# Side-chain substitutions in a helical minibinder against a DUF1934 domain-containing protein

The target was a DUF1934 domain-containing protein from a Clostridiaceae bacterium. Its binding site posed a mixed chemical problem. Strands presented a greasy, partly aromatic surface (Leu17, Tyr27, Leu53, Leu92, Leu99, Phe101, Tyr127), but charged Glu48 and Arg72 lay within it, and Glu22 and Phe96 stood on neighbouring loops. A binder therefore had to cover hydrophobic area without stranding charge.

Target sequence: METRRFRPVSIQIEGTLIASDETPQVYQMAVPGRLYERQDDFRLVYRETATGLGKTMTTIHWKDETRVRIVRTGQASMTLELRPGERGMSRLTMPFGILTFDVETEGIEWNETPRGGQLKLLYILDYGNKQTVQSSMRIKYRFARDDLTNDLLNV

The starting design was an 88-residue minibinder. Its helix 2 lay along the strands, while helices 3 and 4 reached mainly the loops.

Starting binder sequence: MNKSKDLLLSSFFLEVLYFLPYFLSKKGEKSRSAQKFERSTKRLLKAYKELQNAPPDKEEEAVKKLREAKKEFTSDKHKYVKDQKKKS

The two are predicted to dock like this:
């Protein structure tokens, strides 16, 4: 059995949600997280705090730009599969009910640097009757600085 | 002065808030608790947008309004959940 290892990262998330006939809602957040690297895939794990539905854990899983899976767990949960050029279905589970919706993936971009990387996700959530939400989400992750950690440990 | 961090709006919670009015309307439920929950959800979304657009000298007022909208949302959510459990 393989021991799971991770690299600590700082994560910056920016994005917009645009509902039909509404002005965009912009968001940004910065959270610590973990990047798990396997032979050919990546998982980015972080918590979102202080929401009206409690705390959630988010896992973003990908290999390349052909597919990204976002799993969110907490009082509400959702698994979102993003695949450019494909239409999918997702389910939002809440303590008071379940809502299903379609997912249209418009784009996935992934760029790596020596200090981390960035995912850009563009998708549309469609829950019928011409009601849609367009999401643009940019996720930057940066590796933690090892020199500061080593200094603290050498006291 | 980003006091709104205490009332953190996550991308997931924001997505849920956009779905809730549709969910509540689509179920065909016309109960008073469902109607109240739908209205407080819409008010919470409006409060987040007002904070997003607030000038710096109005941010504290917008945060206060957001806190009140969140309290109302939480109360109406609990009432709605309670009503749903009584039906079973």
């Amino acid at each position: 059995m393989e021991t799971r290892r991770f690299r600590p990262v700082s994560i910056q998330i920016e994005g917009t949600l645009i509902a039909s006939d509404e002005t965009p809602q912009v968001y940004q957040m910065a959270v610590p997280g973990r990047l798990y690297e396997r032979q050919d895939d990546f998982r980015l794990v972080y918590r979102e705090t202080a929401t009206g539905l409690g705390k959630t854990m988010t896992t973003i899983h990908w290999k390349d730009e052909t597919r990204v899976r976002i799993v969110r767990t907490g009082q509400a949960s959702m698994t979102l599969e993003l695949r450019p050029g494909e239409r999918g279905m997702s389910r939002l589970t809440m303590p008071f009910g379940i809502l299903t919706f379609d997912v249209e993936t418009e784009g996935i971009e992934w760029n790596e640097t020596p200090r981390g990387g960035q995912l850009k996700l563009l998708y549309i959530l469609d829950y019928g009757n011409k009601q849609t939400v367009q999401s643009s989400m940019r996720i930057k992750y940066r590796f933690a600085r090892d020199d500061l950690t080593n200094d603290l440990l050498n006291v | 002065m980003n006091k709104s961090k205490d009332l953190l709006l996550s991308s997931f919670f924001l997505e849920v808030l956009y779905f809730l009015p549709y969910f509540l309307s689509k179920k065909g439920e016309k109960s008073r608790s469902a109607q109240k929950f739908e209205r407080s959800t819409k008010r919470l979304l409006k409060a987040y947008k007002e904070l997003q657009n607030a000038p710096p000298d109005k941010e504290e007022e917008a945060v206060k309004k957001l806190r009140e909208a969140k309290k109302e949302f939480t109360s109406d959510k609990h009432k709605y959940v309670k009503d749903q459990k009584k039906k079973s």

Structures and outcomes alike are computed: a structure prediction model's interface score, not a laboratory assay, decided how each variant was labelled. Each variant was compared with the reference, meaning the best design up to that point.

## F12V

Phe12, on binder helix 2, packed against target Thr56, Arg72, Ala76, Ser77, Met78 and Leu92. The substitution put valine there. Within the binder, the F12V change was predicted to decrease affinity for the target greatly. The model gave no reliable placement for the variant, so its contacts could not be compared. Valine is much smaller than phenylalanine and probably left part of this broad contact unfilled. The reference was unchanged.

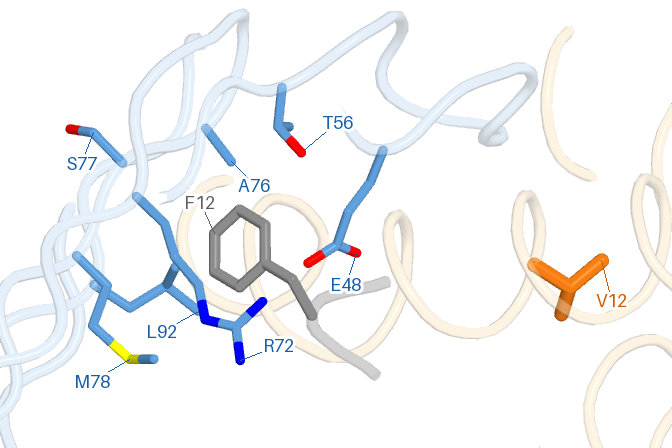
F12V laid onto the earlier design's pose, with the old side chain gray, the new one orange and target residues, including Arg72, Met78 and Leu92, blue. In every panel, a dashed line is a polar contact in that particular model; only those that persist from model to model count as bonds in the text.

## E15D + F23L + K49L

Three substitutions were made together. On helix 2, Glu15 packed on target Leu17 and Leu125 and hydrogen-bonded to Tyr123, while Phe23 covered Met94, Phe96, Gly97 and Leu99. On helix 3, Lys49 formed a salt bridge with Glu22 and a hydrogen bond to the backbone of Thr23. According to the structural model, the combination strongly decreased predicted binding. No dependable interface emerged. K49L removed the positive charge facing Glu22, a plausible contributor, but the three effects could not be separated. The reference stayed as it was.

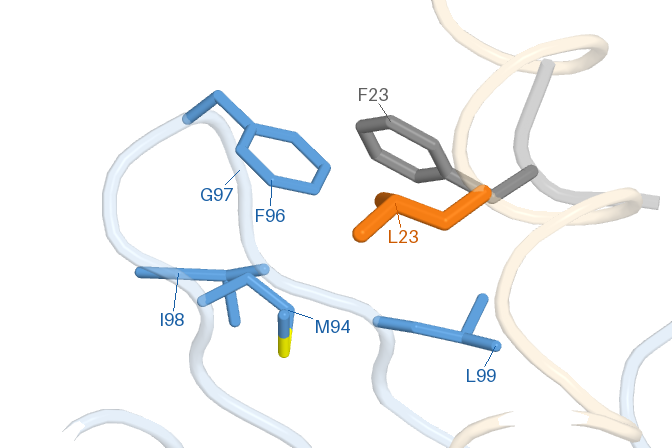
F23L, shown with target residues Met94, Phe96, Gly97, Ile98 and Leu99.

## E15Y + F19L + Y22L

All three positions lie on helix 2. Glu15 had the contacts described above; Phe19 packed on target Leu92, Leu99, Phe101, Leu125 and Tyr127; Tyr22 packed on Leu99 and Tyr127 and hydrogen-bonded to the backbone of Tyr127. As for E15Y + F19L + Y22L, the binder ended up with far worse predicted binding. Again the model settled on no trustworthy pose. Leucine at 22 cannot make a side-chain hydrogen bond, which may have contributed, although a combined result cannot assign blame to any one change. The reference was retained.

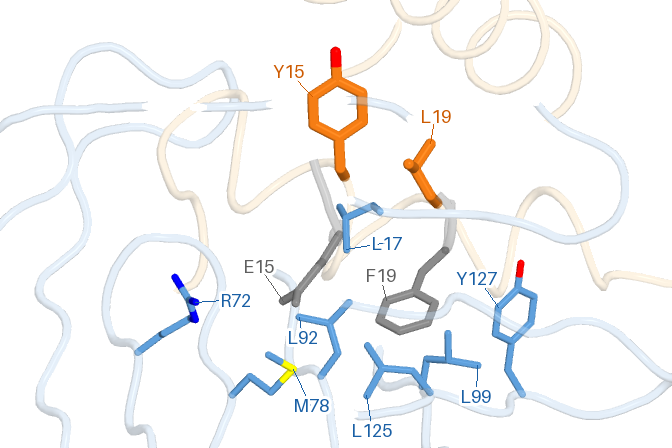
E15Y and F19L laid onto the earlier design's pose, with target residues including Leu17, Leu92, Leu99, Leu125 and Tyr127.

## F12Y + Y18F + Y22F

This variant changed only the hydroxyl groups of three helix 2 aromatics. Phe12 and Tyr22 had the contacts already given, and Tyr18 packed on target Leu17, Ala19 and Val133. Introduced into the reference, the combination produced a large predicted loss in binding to the target. The new contacts could not be read with confidence. F12Y placed a polar group in a largely greasy contact and Y22F removed one that hydrogen-bonded; either could have mattered, but neither was isolated. The reference did not change.

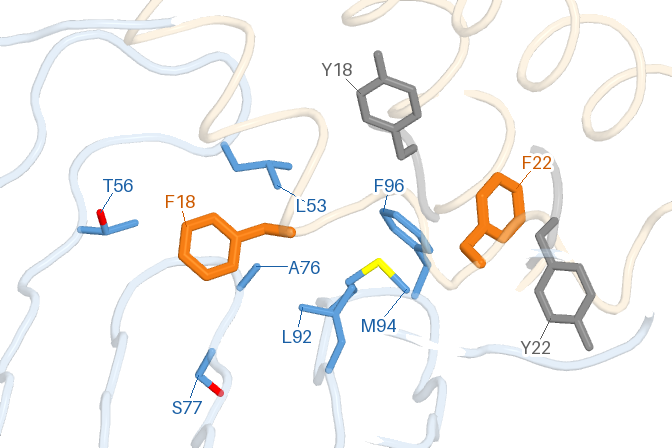
Y18F and Y22F laid onto the earlier design's pose, with target residues including Leu53, Leu92, Met94 and Phe96.

## Y80G

Tyr80, on helix 4, packed on target Phe96. Glycine replaced it. With the reference as the baseline, Y80G lowered predicted affinity for the target by a large margin. The interface could not be modelled confidently. Glycine has no side chain to offer Phe96 and also tends to loosen helices, so the damage may have extended beyond one lost contact. The reference was kept.

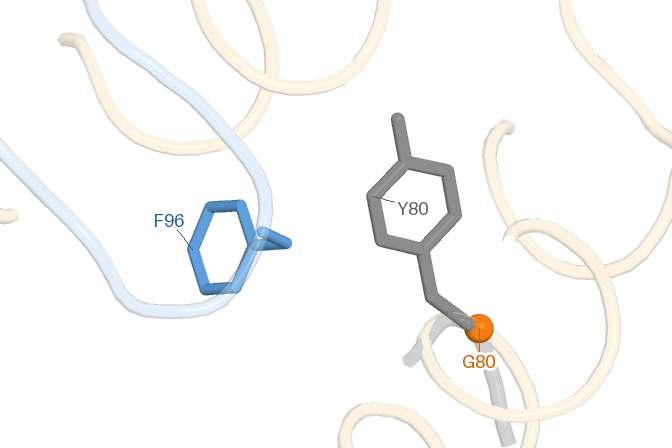
Y80G laid onto the earlier design's pose, with target residue Phe96.

## L14E

Leu14, on helix 2, packed on target Leu17, Gln25 and Tyr27. Glutamate took its place. Within the binder, the L14E change was predicted to decrease affinity for the target. Glu14 kept only the Tyr27 contact. Binder Ser11 gained hydrogen bonds to Glu48 through both its backbone and its side chain, while Glu15 lost its packing on Leu125. A charged side chain is a poor match for greasy Leu17, which probably outweighed the gains. The reference stood.

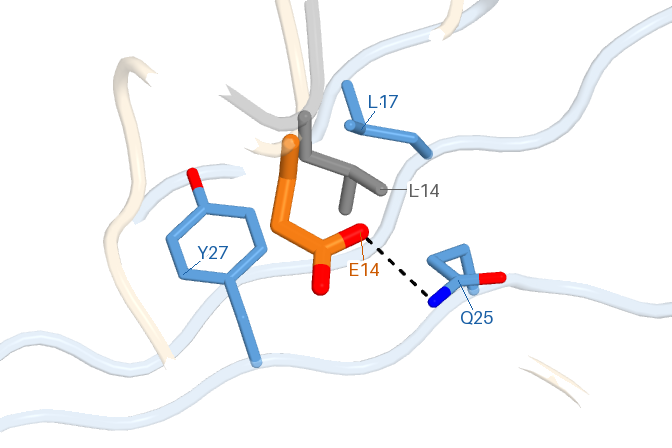
L14E, shown with target residues Leu17, Gln25 and Tyr27.

## L8Y

Leu8 sat in the loop before helix 2, with only marginal contact with target Met29 and Ala50. Tyrosine was introduced. According to the structural model, L8Y left predicted binding to the target essentially unaffected. Tyr8 packed on Gln28, Met29 and Ala30, but binder Phe23 no longer touched Leu99. The larger side chain's added contact may have been offset by that loss. The substitution was not carried forward.

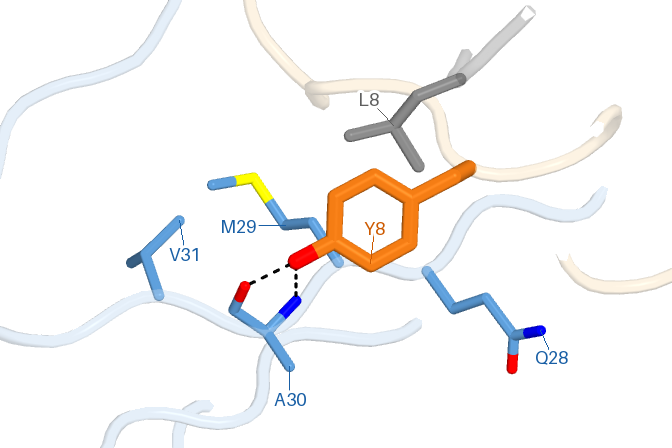
L8Y with the old binder laid onto the new pose, and target residues Gln28, Met29, Ala30 and Val31.

## F13Q

Phe13, on helix 2, packed on target Thr51, Gly52 and Leu53. It was replaced by glutamine. As for F13Q, the binder ended up with predicted binding about as good as before. Gln13 packed on Ala50, and its side chain hydrogen-bonded to the backbone of Thr49. This polar contact may have compensated for the lost aromatic packing. Phe13 remained in the reference.

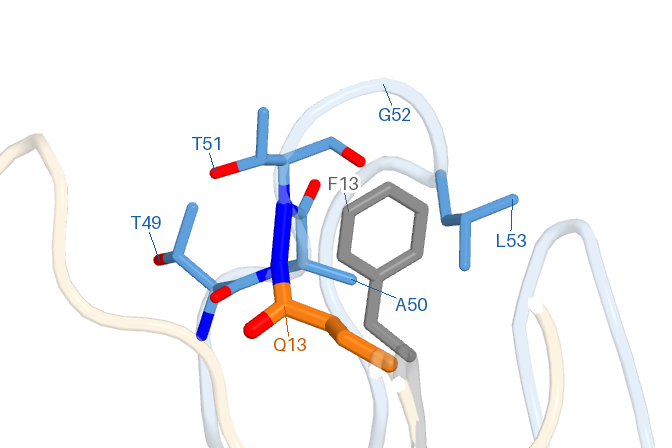
F13Q, shown with target residues Thr49, Ala50, Thr51, Gly52 and Leu53.

## F12I

Phe12 still had its original broad set of contacts, and this time isoleucine replaced it. Introduced into the reference, F12I produced a predicted loss in binding to the target, less severe than that of F12V. Ile12 packed only on Arg72 and Met78. Isoleucine is larger than valine but smaller than phenylalanine, so the two results together suggest that bulk matters here. Phe12 was retained.

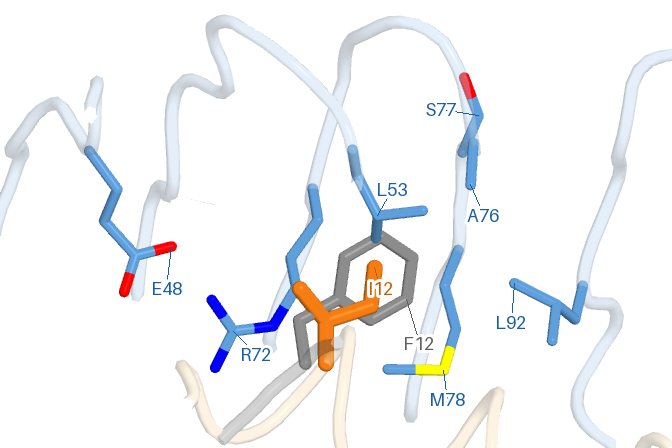
F12I, shown with target residues including Arg72, Ala76, Met78 and Leu92.

## F19L

Phe19 packed on target Leu92, Leu99, Phe101, Leu125 and Tyr127. Here leucine replaced it alone. With the reference as the baseline, F19L raised predicted affinity for the target. Leu19 kept every contact except Leu125, and binder Phe23 added Ile98. Leucine may simply fit this greasy patch with less bulk, though the contacts alone do not establish why it ranked higher. F19L was carried forward into the new reference.

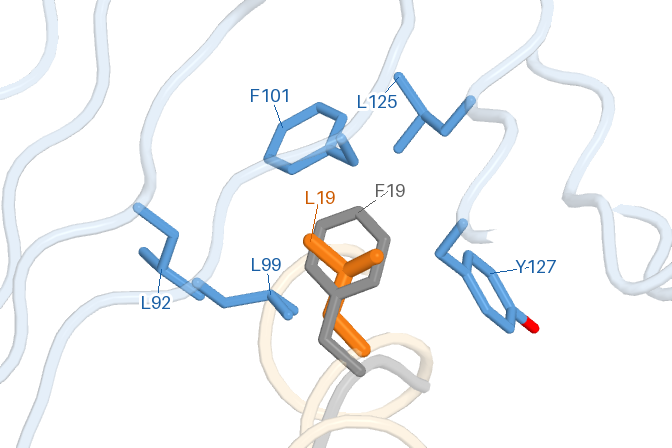
F19L, shown with target residues Leu92, Leu99, Phe101, Leu125 and Tyr127.

## K77Y

Lys77, on helix 4, hydrogen-bonded to the backbone of target Gly52 and packed on Phe96. Tyrosine replaced it. Within the binder, the K77Y change was predicted to increase affinity for the target. Tyr77 packed on Leu53, Met94 and Phe96 and hydrogen-bonded to Gln75. Nearby, binder Phe73 reached Leu53 and Val81 reached Pro95, while Phe12, Leu14 and Leu20 each lost one contact. An aromatic ring with a polar hydroxyl plausibly suited this mixed surface better than lysine. K77Y joined F19L in the reference.

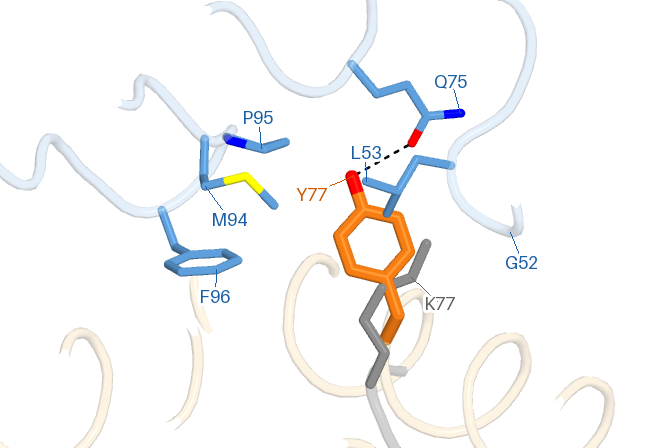
K77Y, shown with target residues Gly52, Leu53, Gln75, Met94, Pro95 and Phe96.

## F13R

Phe13, which packed near target Thr51 and Leu53, became arginine. According to the structural model, F13R greatly decreased predicted binding to the target. Yet Arg13 formed a salt bridge with Glu48, packed on Glu48 and Thr51, and hydrogen-bonded to Thr51, Thr56 and the backbone of Gly54. These contacts do not explain the drop; a cost of burying charge is possible but not shown. Phe13 was kept.

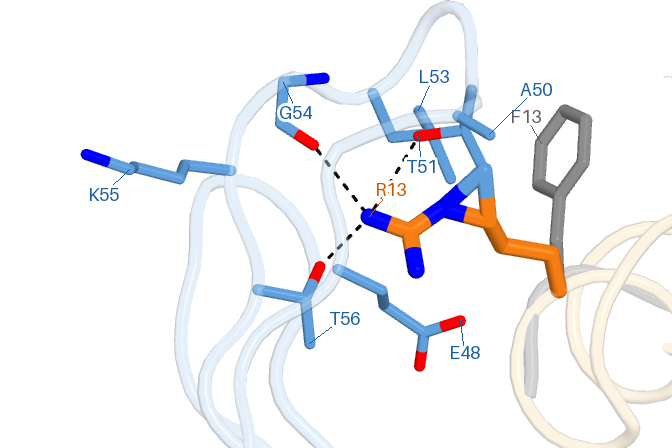
F13R, shown with target residues including Glu48, Thr51, Gly54 and Thr56.

## S11D + K49R + K79E

Ser11, on helix 2, packed on target Tyr27 and hydrogen-bonded to Arg72. Lys49 paired with Glu22 and packed on Gln25, while Lys79 on helix 4 had no steady target contact. As for S11D + K49R + K79E, the binder ended up with predicted binding about as good as before. Asp11 formed a salt bridge with Arg72, but Glu15 lost its own; Arg49 kept the Glu22 pairing and Glu79 remained without steady contact. The exchange of one Arg72 salt bridge for another may partly account for the flat result. None of the three was carried forward.

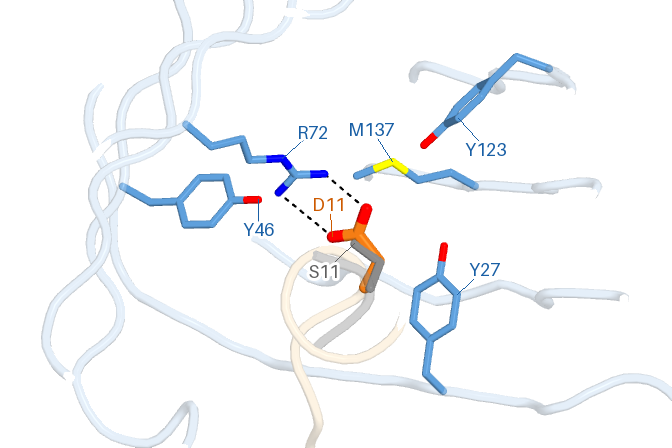
S11D, shown with target residues Tyr27, Tyr46, Arg72, Tyr123 and Met137.

## S10A

Ser10, in the loop before helix 2, hydrogen-bonded to target Glu48. Alanine removed its hydroxyl. Introduced into the reference, S10A produced no appreciable predicted change in binding to the target. Ala10 still packed on Glu48, and binder Leu14, Lys49 and Gln52 each gained a contact around Thr23 to Gln25. Those gains may have balanced the lost hydrogen bond. Ser10 stayed.

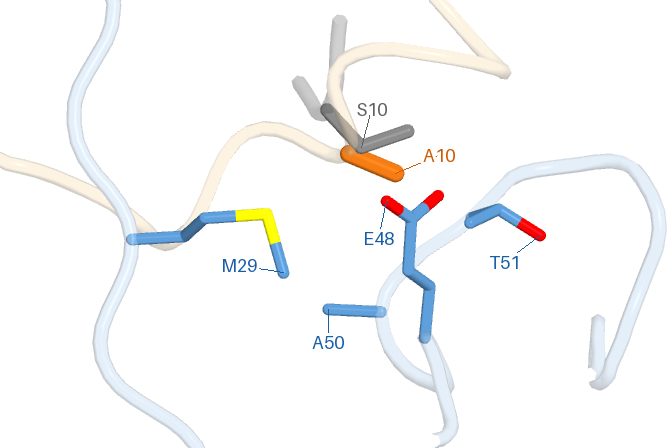
S10A, shown with target residues Met29, Glu48, Ala50 and Thr51.

## S11D + K27I + Y48N

Ser11 had the Tyr27 and Arg72 contacts noted above. Lys27, on helix 2, packed on target Phe96 and hydrogen-bonded to its backbone; Tyr48, on helix 3, hydrogen-bonded to the backbone of Val26. With the reference as the baseline, the combination raised predicted affinity for the target. Asp11 formed a salt bridge with Arg72 despite lying near like-charged Glu48, Ile27 kept packing on Phe96, and Asn48 hydrogen-bonded to Gln25. Tyr77 lost its Phe96 contact. Opposite charge at Arg72 is a sensible contributor, but the gain belongs to the set. All three substitutions entered the reference.

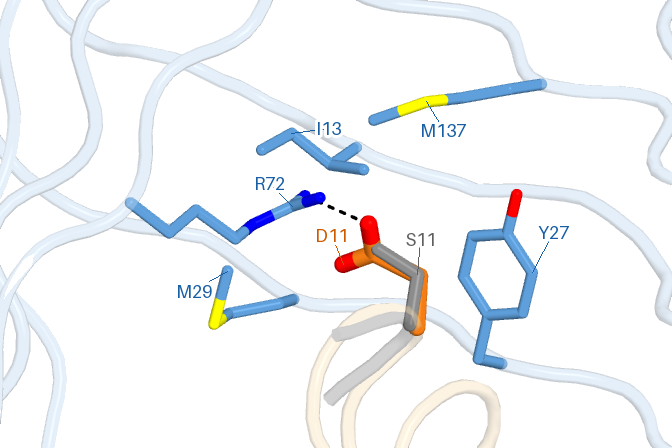
S11D, shown with target residues Ile13, Tyr27, Met29, Arg72 and Met137.

## K49R

Lys49 formed a salt bridge with target Glu22, hydrogen-bonded to Thr23 through that residue's side chain and backbone, and packed on Gln25. Arginine replaced it. Within the binder, the K49R change was predicted not to alter affinity for the target appreciably. Arg49 kept the salt bridge, the Thr23 side-chain hydrogen bond and the Gln25 packing, while Ile27 lost contact with Phe96. Retaining the positive charge probably preserved most of the interaction. Lys49 remained.

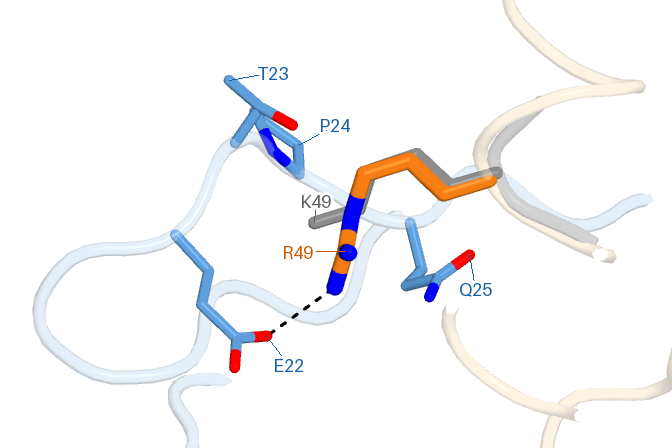
K49R, shown with target residues Glu22, Thr23, Pro24 and Gln25.

## The final design

The best design combined F19L, K77Y, S11D, K27I and Y48N, and was predicted to bind far better than the starting design.

Final binder sequence: MNKSKDLLLSDFFLEVLYLLPYFLSKIGEKSRSAQKFERSTKRLLKANKELQNAPPDKEEEAVKKLREAKKEFTSDYHKYVKDQKKKS

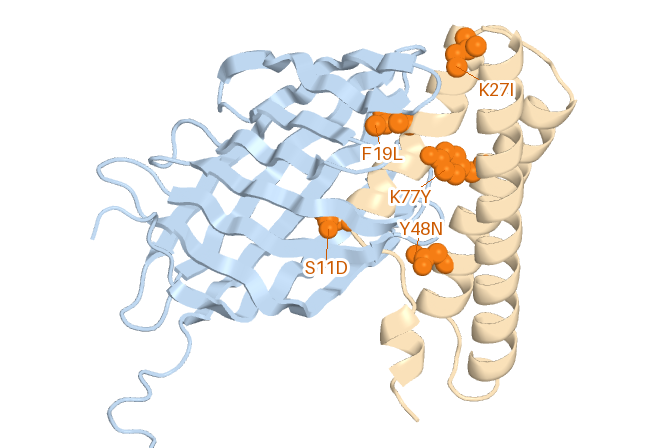
The whole final complex, with the target pale blue, the binder pale orange and the side chains that differ from the start shown as orange spheres.

## What this target wants from a binder

The predictions favor a greasy helix 2 over the strands. Position 12 wants the bulk of phenylalanine: valine and isoleucine both ranked lower, and tyrosine appeared only in a losing combination. Position 14 wants a hydrophobic residue rather than glutamate, and position 19 favors leucine over phenylalanine. Position 13 accepted phenylalanine or glutamine, but arginine is best avoided despite its apparent contacts.

Around Phe96, tyrosine is favored at position 77, and glycine should be avoided at 80. Position 49 accepted either lysine or arginine opposite Glu22; leucine there is doubtful, having been seen only alongside other changes. Aspartate at 11 can pair with Arg72, but its own value is unresolved, as are those of Ile27 and Asn48. Positions 8 and 10 appeared tolerant of the single changes made. Glu15, Tyr18, Tyr22 and Phe23 make extensive contacts and are prudent to keep, although their substitutions were never separated from others.